# Reading the interface between a minibinder and a DUF35 protein

The starting design was a 70-residue minibinder that laid a strand and a helix against its target, a DUF35 domain-containing protein from Pseudomonadota. All structures and outcomes described here came from model predictions, and none from experiment.

Target sequence: MTVIRPSDEYLEQPYYRHLAEGTLHLNCCNDCGAAHHPPSPICPKCRSFNTGWKPASGRATLNSFAEARHAVHPMLGPKVPYVITLVDLEEGVRLVSGIPEGMRFDLKVGMPLECKVIRFDEAFALPYFLPVGEGGA

Starting design: GRFSLEMYEGVLIVYNENDNPIAPIEADGEGYDEAEEIAREEYGEDYEDDEEYQRARRLAEAIIRKFFYQ

Computed backbone of the complex, before any changes:
Amino acid sequence: MTVIRPSDEYLEQPYYRHLAEGTLHLNCCNDCGAAHHPPSPICPKCRSFNTGWKPASGRATLNSFAEARHAVHPMLGPKVPYVITLVDLEEGVRLVSGIPEGMRFDLKVGMPLECKVIRFDEAFALPYFLPVGEGGA
Amino acid sequence: GRFSLEMYEGVLIVYNENDNPIAPIEADGEGYDEAEEIAREEYGEDYEDDEEYQRARRLAEAIIRKFFYQ
């Protein structure tokens, strides 16, 4: 395996379990409707304890991106150059992601993205966000 | 614009299209001492209102939080 696995924090376990099953889920407040990441036992917006997990739509926009000049962190990828992205999901959650190895896109801030969950083994997957209609078909 | 970045001696540095550093942040989350001077030199006295600077800042902080502050 070429990607370092995340920690086994119990709060993040549902996030990674759903990813390994092929779906992106977000921690959400059942009282106010806010989604948030990282997961929290208390809604950061309204402070309710009534939180759960809901599938994300997979739609996002590109907030920012940068090309790594050399390796920044093992989990971001060992080979350079690679692109690190910050994406805004339509649910109001912001995630750090990237462009899969071997893919290239003409990225522009604000462009629409869609989620593609990529599995690295039976138990581990990460969400990637690609330009709508360009990388997935 | 297009950014690039690197980690150098415990500092994550974002560069703008002109290869000027614009948003250094320590990997431990502490403020970088010269960060205000660097931002002001590139974007002027009102750098905190600059959209490019703010995008670079958000990206750098998100990377640090995700990967260096478990």

The binder's first strand and the loop before it paired with a target strand, through backbone hydrogen bonds from Phe3 and Leu5 to target Glu67 and Arg69. Binder Ser4, Tyr15 and Asp19 gathered around that arginine, while Glu6 hydrogen-bonded to target His70.

Along the binder's second helix, Leu59, Ala62 and Ile63 covered a hydrophobic patch formed by target Phe65, Ala66, Ile84 and Leu86. Binder Lys66 hydrogen-bonded to target Tyr16, and Phe67 rested against target His73, Met75 and Leu76.

Each trial edited the binder and was compared with the reference, meaning the best design up to that point.

## 1. p.Lys66Gln

The edit p.Lys66Gln was favored by the calculation and became the reference. In the second helix, lysine's hydrogen bond to target Tyr16 gave way to one from glutamine to the backbone of target Val96. Binder Gln66 and Ile63 also both touched that valine. A shorter, neutral amide probably suited this partly nonpolar spot.

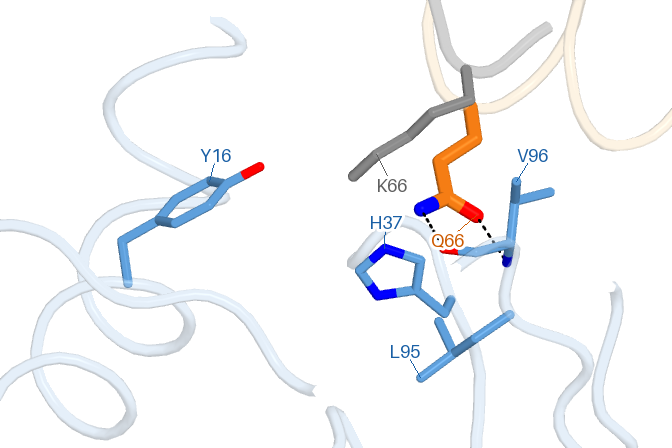
The p.Lys66Gln site, with the old side chain gray, the new one orange, and target residues including Tyr16 and Val96 blue. Each close-up shows one of several predicted models, with close polar atoms joined by dashes; the discussion ignores those that don't recur across predictions.

## 2. p.Phe3Tyr/p.Leu5Glu

The pair p.Phe3Tyr/p.Leu5Glu was far inferior by the score and was dropped. Binder Phe3 had touched target Ala66, and Leu5 had lain against target Ala66, Ala68 and Ile84. The variant could not be placed reliably. Burying a carboxylate among nonpolar residues is costly, though the tyrosine may also have contributed.

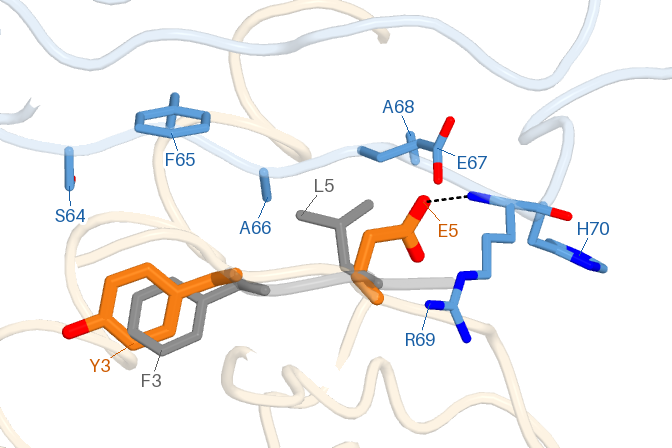
The edits p.Phe3Tyr/p.Leu5Glu beside target Ser64 through His70.

## 3. p.Leu5Val/p.Gln66Val

Together, p.Leu5Val/p.Gln66Val were computed to be unfavorable, so the reference stood. Binder Val5 kept the strand pairing but no longer reached target Ile84. Val66 still touched target Val96, but its side chain could not hydrogen-bond. Binder Ile63 also lost target Val96, and Phe67 lost target Met75 and a hydrogen bond to target His73. Either edit could have been responsible.

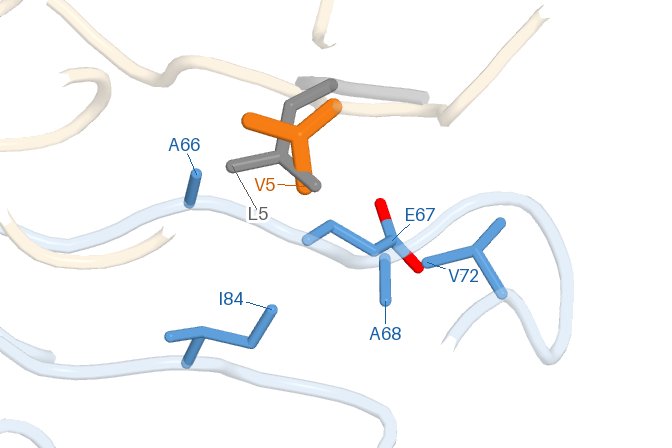
The p.Leu5Val site near target Ala66, Ala68 and Ile84.

## 4. p.Ile63Phe

The calculation strongly disfavored p.Ile63Phe, and it was discarded. From the second helix, isoleucine had fitted against target Ile84 and Val96, whereas phenylalanine yielded no dependable binding arrangement. Both are hydrophobic, which suggested that the trouble lay in the ring's size or shape.

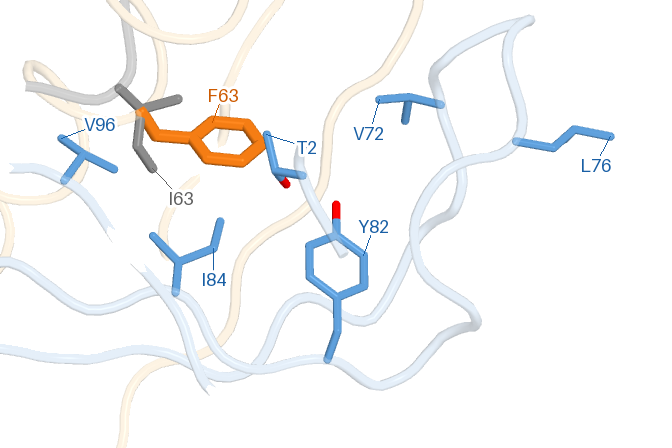
The p.Ile63Phe site among target Leu76, Tyr82, Ile84 and Val96.

## 5. p.Ile63His

At the same position, p.Ile63His was far inferior by the score and was not kept. Again the binder's placement was uncertain, leaving no new contacts to interpret. A flat, polar imidazole was probably a poor substitute for branched hydrocarbon beside target Ile84 and Val96.

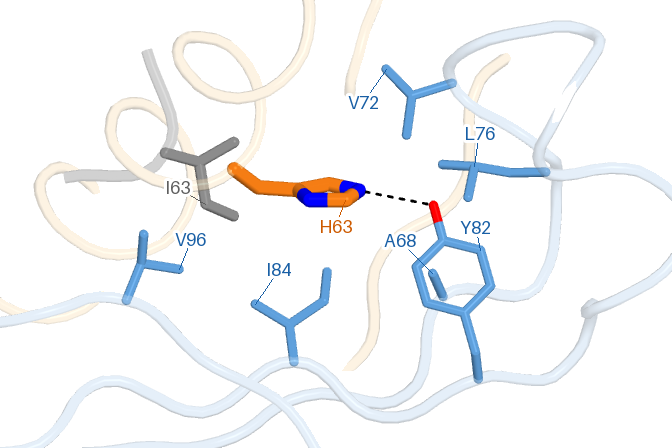
The p.Ile63His site with target Ala68, Ile84 and Val96.

## 6. p.Leu5Phe

The strand edit p.Leu5Phe was disfavored by the calculation, leaving the reference unchanged. Phenylalanine retained leucine's contacts and added packing against target Glu67 and Leu76. However, binder Arg55, Arg58 and Ile63 lost contacts with target Ser64, Asn63 and Val96, respectively. Extra bulk on the strand may have disturbed the seating of the helix.

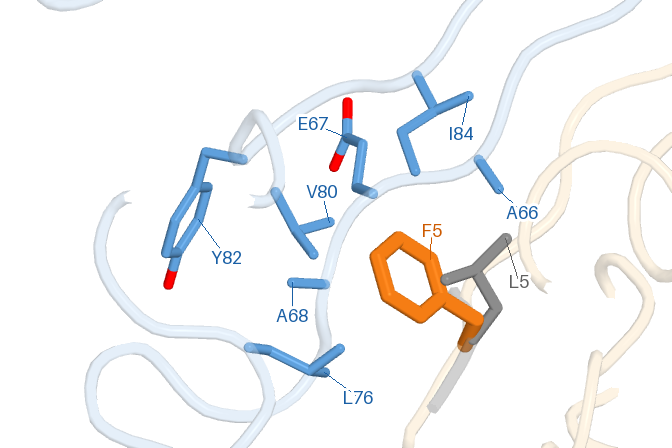
The p.Leu5Phe site near target Glu67, Leu76 and Ile84.

## 7. p.Leu5Ala

The strand edit p.Leu5Ala was superior by the score and was carried forward. Alanine gave up contact with target Ala66, Ala68 and Ile84 but preserved the backbone hydrogen bonds to target Glu67 and Arg69. Binder Gln66 gained target His37, while Arg55 lost target Ser64. Position 5 apparently mattered mainly for its backbone, and a small side chain may have let the helix settle.

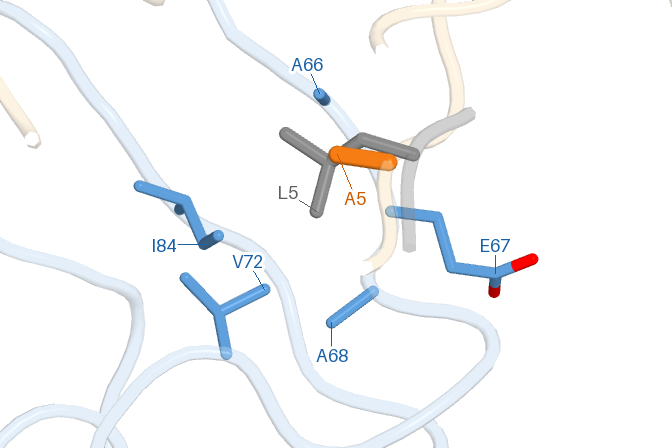
The p.Leu5Ala site facing target Ala66, Ala68 and Ile84.

## 8. p.Ser4Thr

The edit p.Ser4Thr was computed to be about neutral, and serine stayed. Threonine preserved the hydrogen bond to target Arg69, while its packing moved from that residue to target Glu67. Binder Arg55 gained a backbone hydrogen bond with target Ser64. Either small hydroxyl side chain seemed adequate at this strand position.

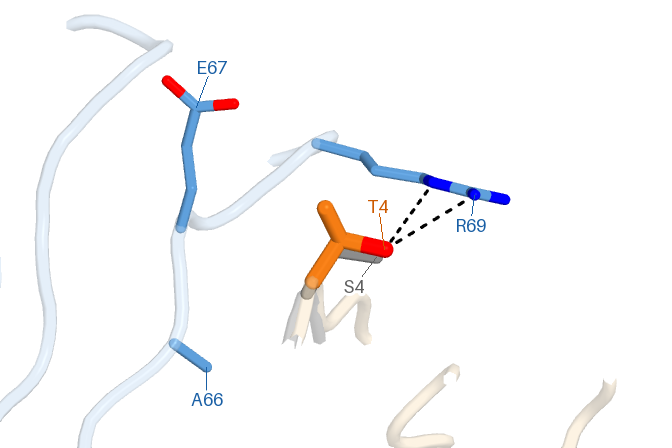
The p.Ser4Thr site beside target Glu67 and Arg69.

## 9. p.Asn20Ala/p.Tyr69Gln

The calculation favored p.Asn20Ala/p.Tyr69Gln, and both edits entered the reference. Neither binder loop position made persistent contact with the target, before or after. The contacts therefore did not explain the gain, and neither edit could be credited alone.

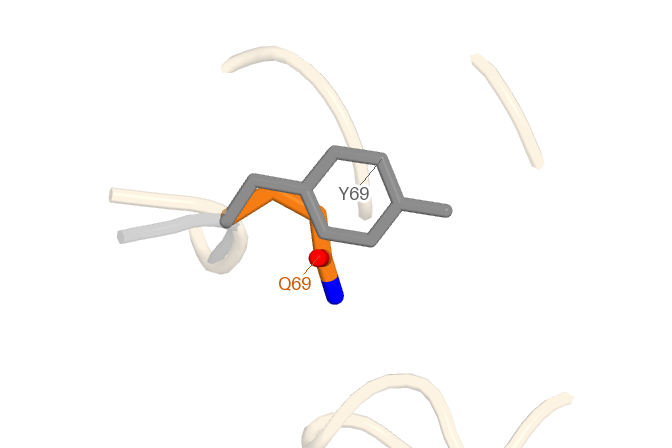
The p.Tyr69Gln site, with no target residue near enough to draw.

## 10. p.Arg58Met/p.Ile63Tyr

The helix edits p.Arg58Met/p.Ile63Tyr were computed to be highly unfavorable and were dropped. Methionine removed a positive charge near target Arg94 and reached target Leu86, but forfeited the hydrogen bond to target Asn63. Tyrosine kept target Ile84 and traded Val96 for Ala68 and Tyr82.

The binder shifted, gaining backbone hydrogen bonds through its Gly1 while its Leu12, Arg55 and Ala62 lost contacts. Another ring at position 63 was a plausible cause, although the methionine was never tested separately.

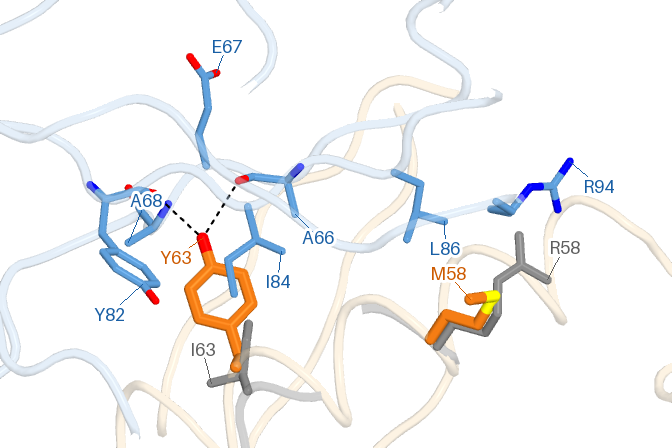
The edits p.Arg58Met/p.Ile63Tyr near target Tyr82, Ile84 and Arg94, with the old binder laid onto the new pose.

## 11. p.Glu6Lys/p.Gln66Tyr

By the score, p.Glu6Lys/p.Gln66Tyr was far inferior, and the reference held. Lysine still touched target His70, and tyrosine touched target Val96, but both hydrogen bonds disappeared, as did position 66's contact with target His37. Binder Ile63 and Arg65 also lost target Val96 and Pro38, respectively. Simple contact apparently could not replace the polar links, though each edit's share was unknown.

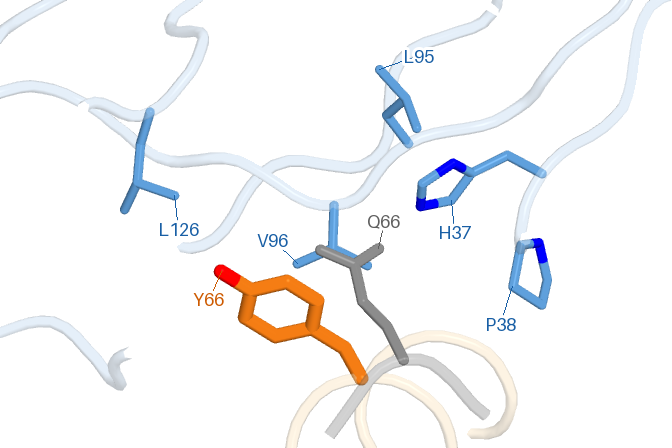
The p.Gln66Tyr site among target His37, Pro38 and Val96.

## 12. p.Leu59His/p.Phe67Leu

The combination p.Leu59His/p.Phe67Leu was strongly disfavored by the calculation and was set aside. Binder Leu59 had covered target Phe65 and Ala66, while Phe67 had spanned target His73, Met75, Leu76 and Val96. No trustworthy complex emerged. Added polarity at one helix position, a smaller side chain at the other, or both may have undermined the hydrophobic face.

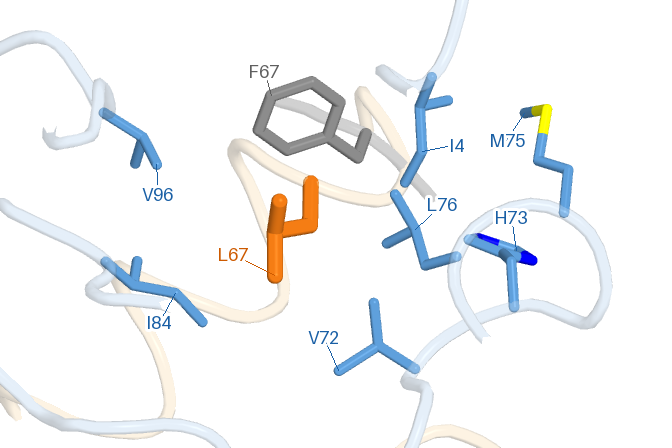
The p.Phe67Leu site beside target His73, Met75, Leu76 and Val96.

## 13. p.Glu6Val

On its own, p.Glu6Val was computed to be highly unfavorable, so glutamate remained. Valine lay against target His70 without hydrogen-bonding to it, and binder Gln66 lost contact with target His37. This single edit suggested that the strand needed a hydrogen-bond acceptor here, something the earlier lysine had also lacked.

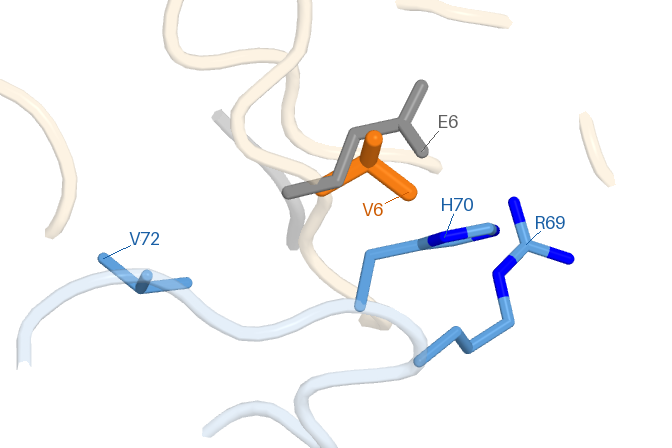
The p.Glu6Val site near target Arg69, His70 and Val72.

## 14. p.Phe3Leu

The loop edit p.Phe3Leu was roughly equivalent by the score and was not adopted. Like phenylalanine, leucine touched target Ala66 and paired through its backbone with target Glu67. An aromatic ring thus seemed unnecessary for this contact.

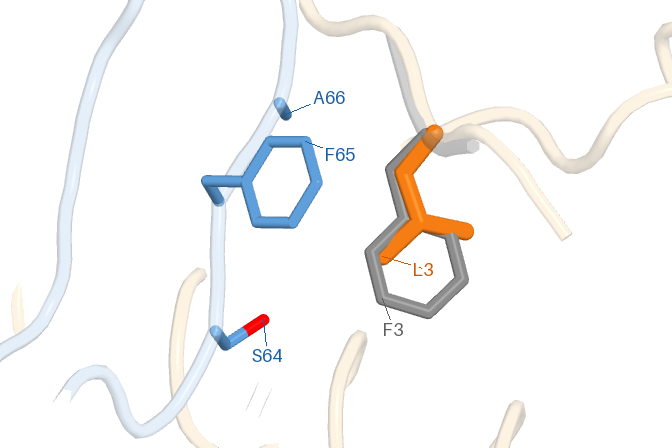
The p.Phe3Leu site alongside target Ser64, Phe65 and Ala66.

## 15. p.Gly31Ala/p.Asp33Glu

The loop edits p.Gly31Ala/p.Asp33Glu were computed to be favorable, and both joined the reference. Neither position engaged the target consistently in either design, so the contacts offered no explanation. Replacing glycine can restrict a flexible backbone, but any such benefit here remained conjecture.

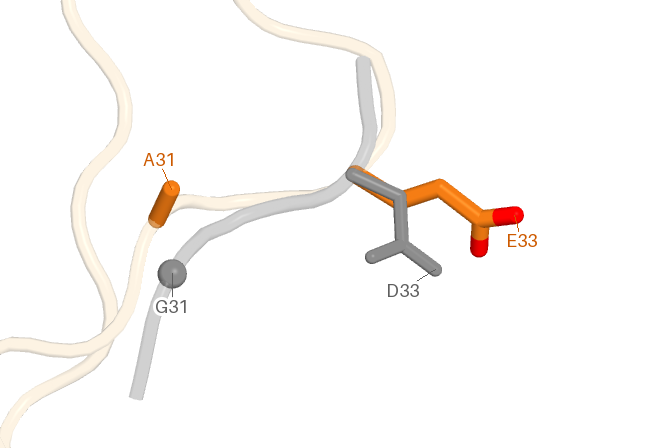
The edits p.Gly31Ala/p.Asp33Glu, too far from the target for its residues to be drawn.

## 16. p.Arg2Tyr/p.Phe3Tyr

The calculation strongly disfavored p.Arg2Tyr/p.Phe3Tyr, and neither edit was retained. Binder Arg2 had only grazed target Asp106, whereas Tyr2 met target Phe65 and Val83 and hydrogen-bonded to the backbone of target Phe105. Binder Tyr3 kept phenylalanine's contacts, and Leu59 gained target Leu86. These additions did not explain the outcome, but the binder also shifted, perhaps into a poorer overall fit.

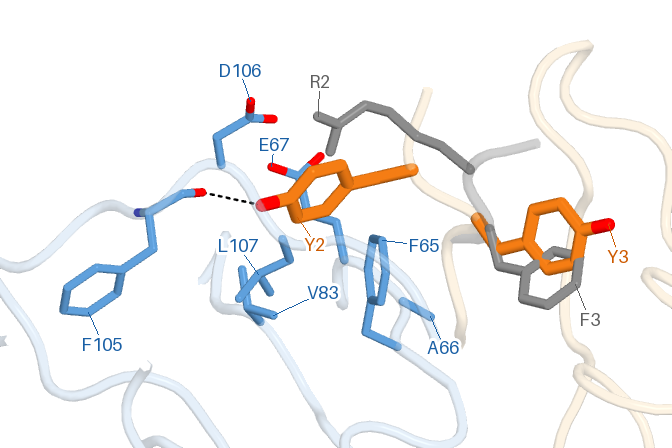
The edits p.Arg2Tyr/p.Phe3Tyr near target Phe65, Val83, Phe105 and Asp106.

## 17. p.Asp19Asn/p.Leu59Val

With p.Asp19Asn/p.Leu59Val, the design was far inferior by the score and went no further. Binder Asp19 had formed a salt bridge from its loop to target Arg69, and Leu59 had rested on target Phe65 and Ala66. The variant's position was unresolved. Losing the charge, shortening the hydrophobic side chain, or both could have accounted for this.

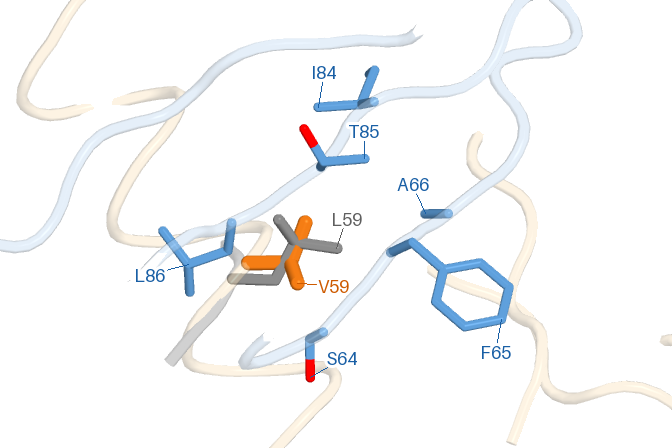
The p.Leu59Val site facing target Phe65, Ala66 and Leu86.

## 18. p.Arg55Tyr

The helix edit p.Arg55Tyr was computed to be highly unfavorable, and the reference stood. Arginine had touched target Val109 and made a backbone hydrogen bond with target Ser64. With tyrosine, the binder could not be positioned with confidence. A rigid ring may have been unable to mimic arginine's flexible reach.

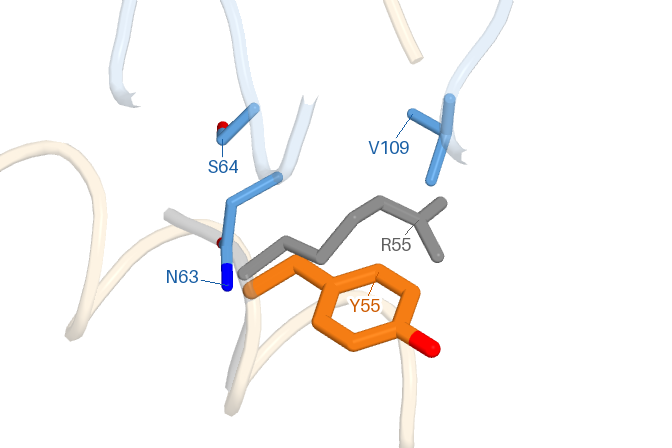
The p.Arg55Tyr site near target Asn63, Ser64 and Val109, with the variant laid onto the earlier design's pose.

## The resulting design

The best design overall carried p.Leu5Ala/p.Asn20Ala/p.Gly31Ala/p.Asp33Glu/p.Lys66Gln/p.Tyr69Gln. It was far superior to the start by the score, and its interface was predicted with confidence. Of the edited residues, only Ala5 and Gln66 consistently touched the target.

Final design: GRFSAEMYEGVLIVYNENDAPIAPIEADGEAYEEAEEIAREEYGEDYEDDEEYQRARRLAEAIIRQFFQQ

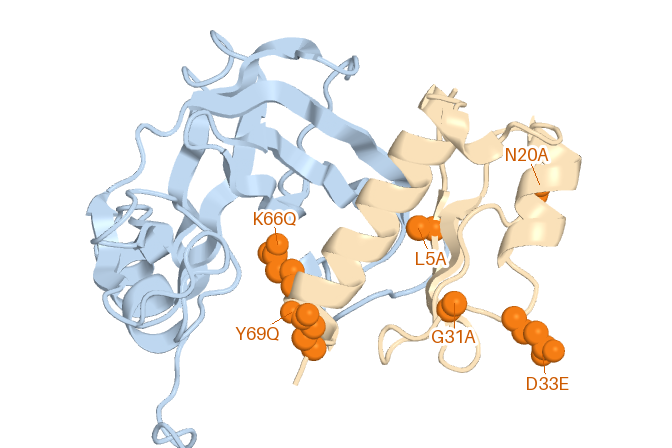
The whole final complex, with the target pale blue, the binder pale orange, and side chains that differ from the start as orange spheres.

## What this target wants from a binder

Along the binder's strand, the predictions favored backbone pairing from positions 3 and 5 to target Glu67 and Arg69, with phenylalanine or leucine at 3 and a small alanine at 5. They favored Glu6 beside target His70 and accepted serine or threonine at 4, which joined binder Tyr15 and Asp19 around target Arg69.

On the helix, they favored branched, aliphatic Ile63 against target Ile84 and Val96, the amide of Gln66 at the backbone of target Val96, and flexible Arg55 near target Ser64 and Val109. The binder's hydrophobic Leu59 and Phe67 and its charged Asp19 and Arg58 also remained, although these were only ever edited in pairs, making their individual importance less certain.

The predictions argued against rings at binder positions 5, 55 and 63, and against giving up the hydrogen bond at 6 and probably the one at 66. Overall, they favored side chains that let the strand and helix sit together over bulkier ones that added local contacts.